Side-chain replacements in a nanobody against a bacterial HxlR-type protein

The target is a bacterial protein containing an HxlR-type helix-turn-helix domain. Its site combines a helical patch, rich in basic and polar side chains, with neighboring strands and a largely hydrophobic loop.

Target sequence: MTKEIDRNDRPCKDNCPCMDYCPLGSALRVVGGKWKIPILCALHQDGTTRYNELKRKISGITNTMLASSLKELEENGLIHREQYMEMPVRVEYTLTDICRDLMPILKQLADWGVQVHTSESPQAHTTE

Starting nanobody: EVQLVESGGGLVQAGGSLRLSCVASGIIDDYFLMAWYRQPPGNERDWVATIFDEETNYADSVKGRFTVSRDNAKNTLYLQMNSLEPEDTATYYCWDDDSDIWGQGTLVTVSS

Computed backbone of the complex, before any changes:
């Protein structure tokens, strides 16, 4: 019985995520789902934004999906919520500084995603 | 177009209870920001209670006596008012954040 390759049983040894505790997997879960990245992008583009303005900016989102997504983003420290008891009442959201550090990383991922889509879509032919 | 219609106001003796209703047309979601306000005679309109998602908030003057709730199946916002005091006399208004629309109000009079 030969121990030729112990590496077949191990996670990636560089900064690549491991199977049991994957820092990349954990980070992706924090922003995962259909709505969280669009929400972060809207806040990045426009700055502090009211709840109902966010809803209007994100096509197809319901109040249920927006409210739950915002709650999860706040719990993970990516956005800050401020509620004003004045006339009229409003709720506003702002990116945290830690989330601002994430946005360039997401842009790099988006750029890579464009390359993958273009390479894997033989039906996508542009005349431009 | 959204419309808000308040009802349930009336004359009640101090210590009594009333439940106000605000029926909203075209609003079906469970989790938007709505509020109750009131305008005492000759005074400015004051905030009373807010519901956002399932989170409720109350002005100090009504905490423990008033409860805001919502029935999404009926598109109706409620304000349960208990232990009413003469100072609660006002026209009560419903407001919706998404449409930025106010109802026309329902008068509550609390006699001593």
């Amino acid at each position: 019985m030969t121990k030729e390759i112990d590496r077949n049983d191990r996670p990636c040894k560089d900064n690549c995520p491991c199977m049991d505790y994957c820092p990349l997997g954990s980070a992706l879960r924090v922003v995962g789902g259909k709505w969280k990245i669009p929400i972060l992008c809207a806040l990045h583009q426009d700055g502090t934004t009211r709840y109902n303005e966010l809803k209007r900016k994100i096509s197809g989102i319901t109040n249920t999906m927006l409210a739950s997504s915002l709650k999860e983003l706040e719990e993970n420290g990516l956005i800050h919520r401020e509620q004003y008891m004045e006339m009229p009442v409003r709720v506003e959201y702002t990116l945290t500084d830690i989330c601002r550090d994430l946005m360039p990383i997401l842009k790099q991922l988006a750029d890579w995603g464009v390359q993958v889509h273009t390479s894997e879509s033989p039906q996508a032919h542009t005349t431009e | 177009e959204v419309q808000l219609v308040e009802s349930g106001g009336g004359l009640v003796q101090a210590g009594g209870s009333l439940r106000l209703s605000c029926v909203a047309s075209g609003i079906i979601d469970d989790y938007f920001l709505m509020a109750w306000y009131r305008q005492p005679p000759g005074n400015e309109r004051d905030w009373v209670a807010t519901i956002f998602d399932e989170e409720t908030n109350y002005a100090d003057s009504v905490k423990g006596r008033f409860t805001v709730s919502r029935d999404n199946a009926k598109n109706t916002l409620y304000l349960q008012m208990n232990s009413l005091e003469p100072e609660d006399t006002a026209t009560y208004y419903c407001w919706d954040d998404d449409s930025d629309i106010w109802g026309q109000g329902t008068l509550v009079t609390v006699s001593s």

All structures and effects described here are computer predictions, not measurements. Numbering runs sequentially along each chain rather than by an antibody scheme. Residues belong to the nanobody unless marked as the target's, and the starting design serves as the current lead at the outset.

1. F32H+N57E. In CDR1, F32 rests against target N63, while N57 in CDR2 lies against target M85. Judged against the current lead, this mutant has diminished predicted binding. It yields no reliable bound structure, so the contacts offer no explanation and neither replacement can be singled out.

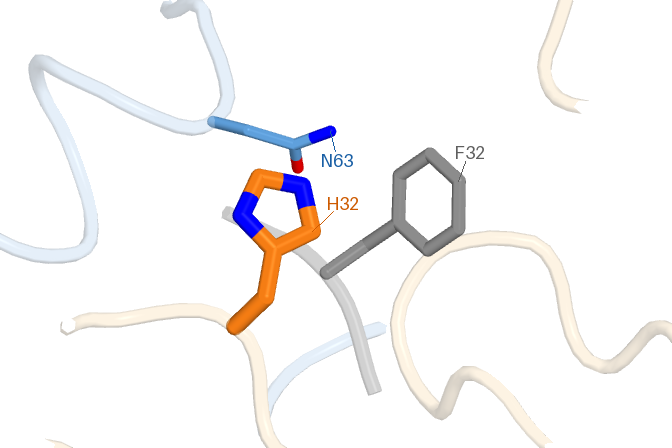
F32H beside target N63, with the old side chain in gray, the new one in orange and the target in blue. Each close-up shows one of several predicted models, with close polar atoms joined by dashes; some don't hold up in repeat predictions, and the text doesn't count them.

2. D100E. D100, in CDR3, has no consistent contact with the target. I'd call this replacement a winner for predicted binding. E100 hydrogen-bonds to target N52 and forms a salt bridge with target R56, and D29 gains packing against target T62. The extra methylene probably brings the same charge within reach of partners that aspartate misses. D100E joins the lead.

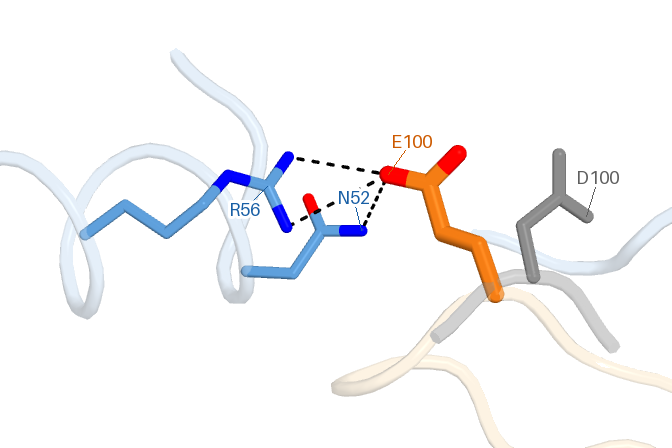
D100E with target N52 and R56.

3. Y31M+T50V. Y31 in CDR1 only grazes target N63, and T50 in CDR2 just brushes target Q83, M85 and V89. The model indicates improved binding. V50 packs against target M85 and V89, while M31 has no lasting contact. N57 gains a hydrogen bond to target Q83, though L33 loses touch with target V89 and R90. Swapping a hydroxyl for a methyl plausibly suits this greasy patch, but the replacements are not tested apart. Both are carried forward.

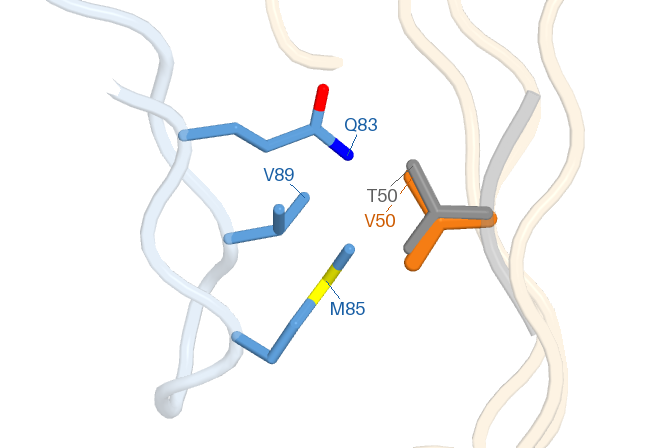
T50V with target Q83, M85 and V89.

4. D30I. D30, in CDR1, hydrogen-bonds to target N63 through its own backbone. For this mutant, the computed result is rough parity with the current lead. I30 keeps that bond, which presumably explains why such a different side chain is tolerated. D98 gains packing against target K55, and N57 loses its bond to target Q83. The lead is unchanged.

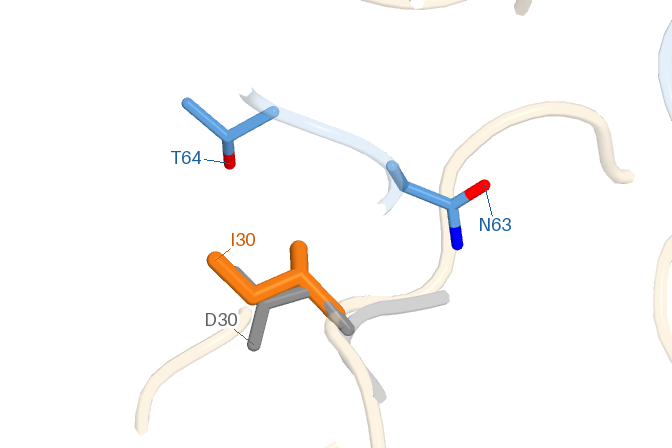
D30I with target N63 and T64.

5. M31A+V50I. M31 has no regular partner, and V50 sits against target M85 and V89. The predicted effect on binding is detrimental. I50 touches the same pair, A31 skims target N63, and L33 regains target V89. However, the hydrogen bonds from D29 to target N63 and from N57 to target Q83 disappear. The larger isoleucine may nudge its neighbors, although M31A could equally be responsible.

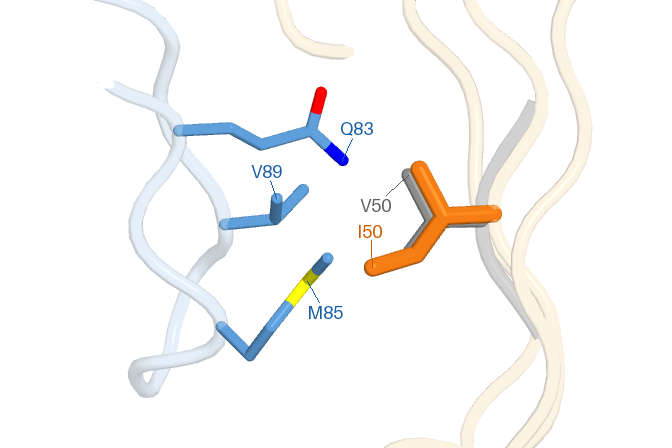
V50I with target Q83, M85 and V89.

6. L33W+V50I. L33 in CDR1 contacts target V91, and V50 contacts target M85 and V89. Compared with the current lead, the pair confers greatly diminished binding in the model. No dependable complex emerges. Enlarging two side chains that face the same surface could overcrowd it, but that is only an inference.

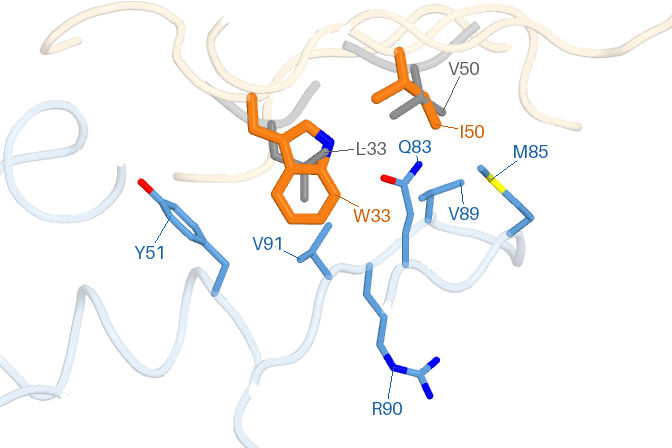
L33W+V50I with target Y51, Q83, M85, V89, R90 and V91.

7. F52R+D97N. F52 in CDR2 lies against target Y51, R81 and V91. D97 in CDR3 forms a salt bridge with target R50, and both packs against and hydrogen-bonds to target N52. I'd rate this mutant a loser for predicted binding. R52 gains a hydrogen bond to target Q83, but leaves target Y51 and puts a positive charge beside target R81. N97 keeps the hydrogen bonds but loses the salt bridge and packing. Both replacements look electrostatically unsuited to a basic site, and their shares cannot be separated.

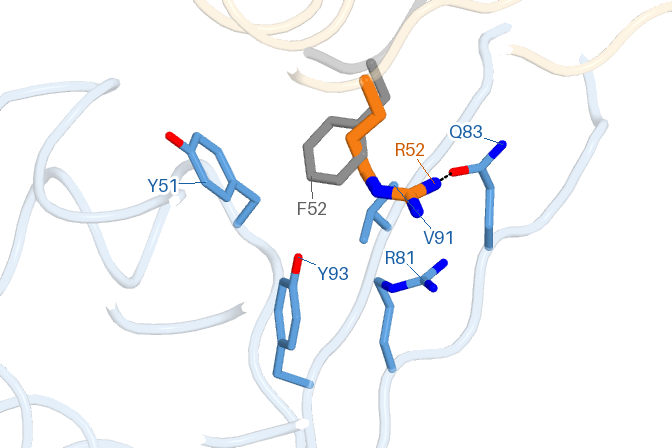
F52R with target Y51, R81, Q83, V91 and Y93.

8. D30N. The lead still has D30, with its backbone bond to target N63. Modelled binding comes out essentially unaltered. N30 preserves that bond and adds one to target T64, while D29 and N57 lose theirs to target N63 and Q83. As with isoleucine, the charge here seems dispensable. The replacement is not kept.

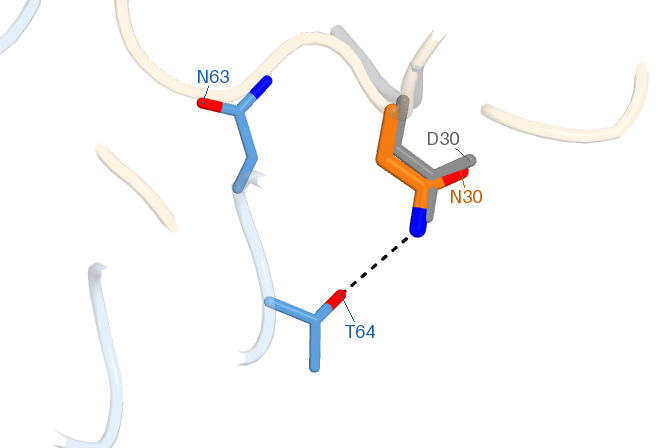
D30N with target N63 and T64.

9. D30S+F52W. D30 supplies the backbone bond to target N63, and F52 contacts target Y51, R81 and V91. The computed result is a loss of binding relative to the current lead. S30 retains the backbone bond, but W52 no longer reaches target Y51, and the bonds from D29 to target N63 and N57 to target Q83 are lost. Since position 30 has tolerated other replacements, I suspect the bulkier ring, though it is not tested alone.

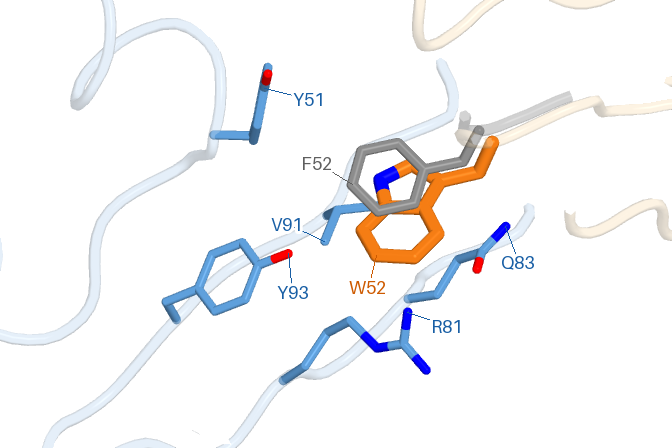
F52W with target Y51, R81, Q83, V91 and Y93.

10. D97Q+D98Y. These CDR3 aspartates form salt bridges with target R50 and K55, respectively, and D97 also bonds to target N52. The predicted effect is strongly detrimental to binding. The model finds no convincing docked arrangement. Removing both negative charges opposite the basic patch is a likely cause, and the added bulk may contribute.

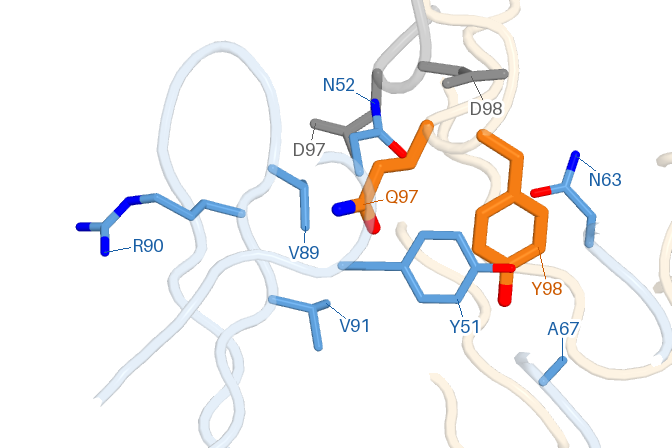
D97Q+D98Y with target Y51, N52, N63, A67, V89, R90 and V91.

11. F32I. In the current lead, F32 nestles against target Y51, N63 and A67. Against that lead, F32I confers improved predicted binding. I32 keeps the same partners, L33 regains target V89, and D98 gains a hydrogen bond to target N63. D29 gives up its packing against target K55 and a hydrogen bond to target N63. A smaller side chain that is still hydrophobic may let the surrounding loops settle better. F32I enters the lead.

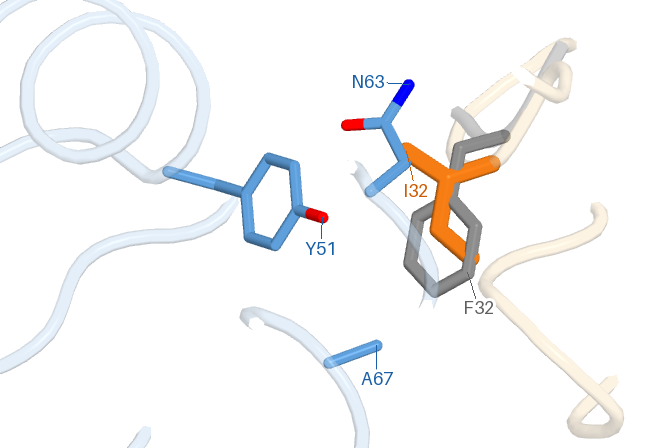
F32I with target Y51, N63 and A67.

12. M31Y+I32H. M31 makes no persistent contact, whereas I32 touches target Y51, N63 and A67. I'd call this one a heavy loser for predicted binding. No trustworthy bound structure results. Y31 merely restores the starting residue, and histidine at 32 also features in mutant 1, so a polar ring probably suits this spot poorly. Neither mutant isolates it.

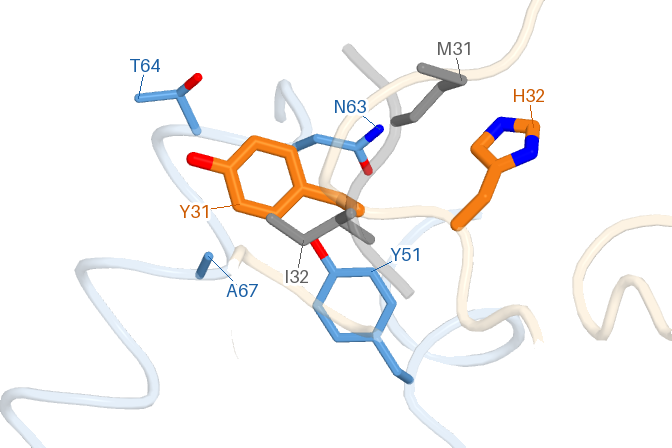
M31Y+I32H with target Y51, N63, T64 and A67.

13. A35H+D98Y. A35 in CDR1 makes glancing contact with target V89. D98 has a salt bridge to target K55 and a hydrogen bond to target N63. The model reports severely impaired binding. It cannot place the nanobody with confidence. D98Y is shared with mutant 10, suggesting that the aspartate matters, but histidine might also crowd the space alanine occupies.

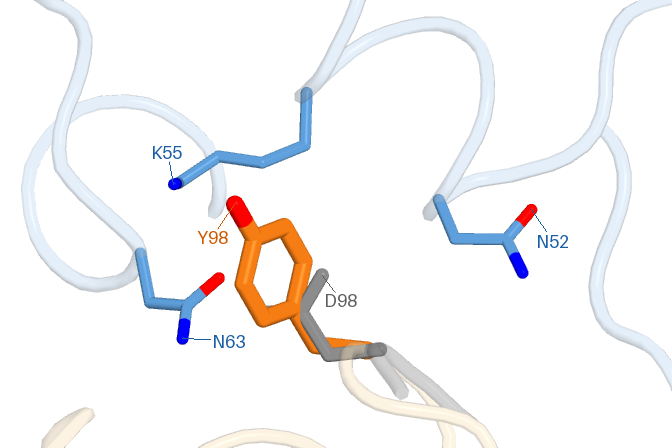
D98Y with target N52, K55 and N63.

14. D30I+M34A. D30 now bonds to target T64 as well as to target N63, while M34 in CDR1 has no stable target contact. For predicted binding, the result is a gain over the current lead. I30 keeps only the backbone bond to target N63, and A34 makes no steady contact, so the contacts do not explain the gain. D30I alone is neutral in mutant 4, which hints at an indirect effect of M34A, but that comparison lacks F32I. Both replacements are adopted.

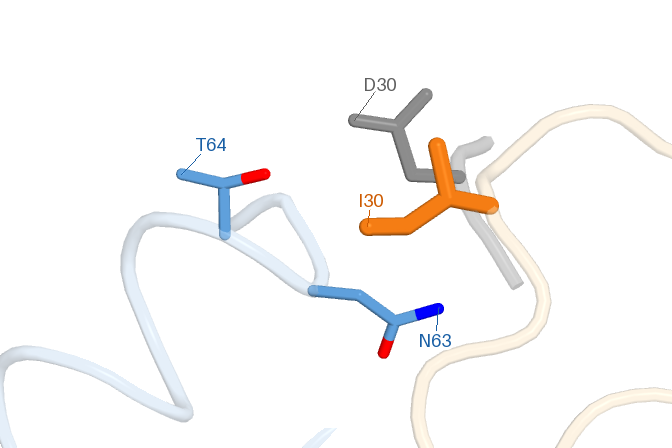
D30I with target N63 and T64.

15. L33W. L33 lies across target V89, R90 and V91. The computed effect on binding is sharply detrimental. W33 keeps those partners and adds target Q83, and W47 picks up target V89. Yet V50 loses target M85, F52 loses target V91, and D97 loses a hydrogen bond to target N52. The large ring apparently displaces its neighbors, consistent with mutant 6.

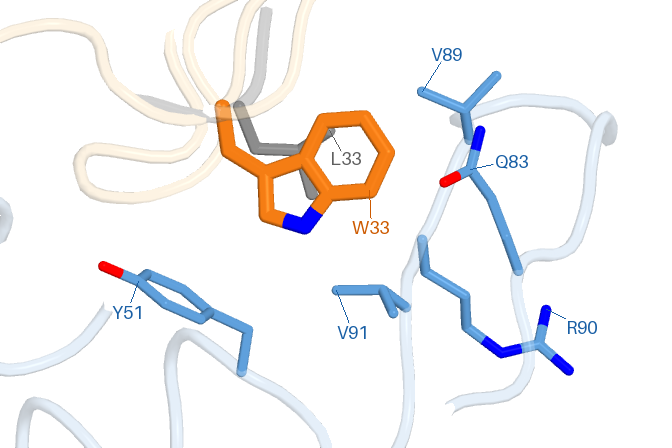
L33W with target Y51, Q83, V89, R90 and V91.

16. L33R. The residue replaced is again L33, against target V89, R90 and V91. Judged against the current lead, predicted binding is much diminished. R33 abandons those partners, contacts target Y51, hydrogen-bonds to target Y93 and comes close to the like-charged target R81. F52 loses target Y51 and R81, and Y37 loses its bond to the backbone of target E86. Together with tryptophan, this suggests the position needs a modestly sized hydrophobic residue.

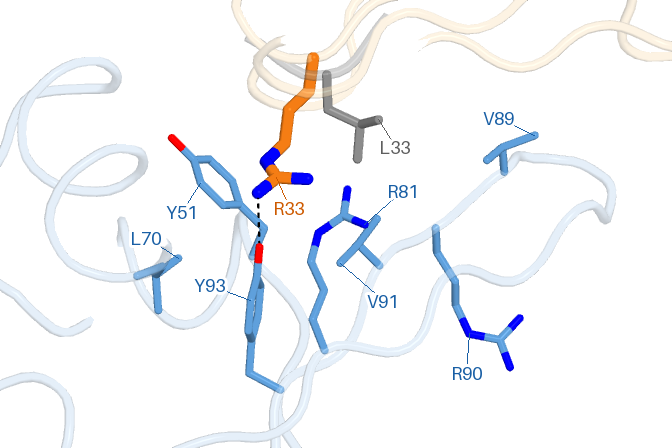
L33R with target Y51, L70, R81, V89, R90, V91 and Y93.

The best design overall is mutant 14, carrying D30I+Y31M+F32I+M34A+T50V+D100E. Its modelled interface is confident, and it is predicted to bind far better than the starting nanobody.

Final nanobody: EVQLVESGGGLVQAGGSLRLSCVASGIIDIMILAAWYRQPPGNERDWVAVIFDEETNYADSVKGRFTVSRDNAKNTLYLQMNSLEPEDTATYYCWDDDSEIWGQGTLVTVSS

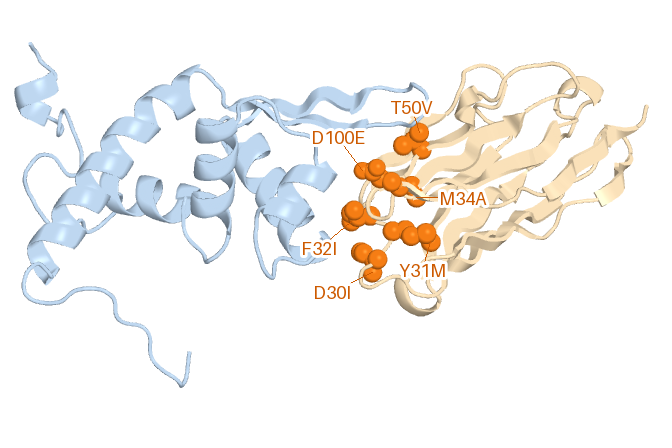
The final complex, with the target in pale blue, the nanobody in pale orange and side chains that differ from the start as orange spheres.

For this target, the predictions favor acidic side chains opposite the basic ones: D97 at target R50, D29 and D98 at target K55, the longer E100 at target R56, and E55 at target R81. They also favor moderately sized hydrophobic residues: I32 against target Y51 and A67, L33 across target V89 to V91, V50 against target M85 and V89, and F52 against target Y51 and V91. Framework residues Y37, R45, W47 and W102, with W95 of CDR3, hold the target's M85 to V89 loop, though none of them is varied. Position 30 binds through its backbone and accepts different side chains.

The clearest things to avoid are tryptophan and arginine at 33. On the weaker evidence of paired replacements, the predictions also disfavor histidine at 32, extra bulk at 35, 50 or 52, arginine at 52 beside target R81, and losing the aspartates at 97 and 98.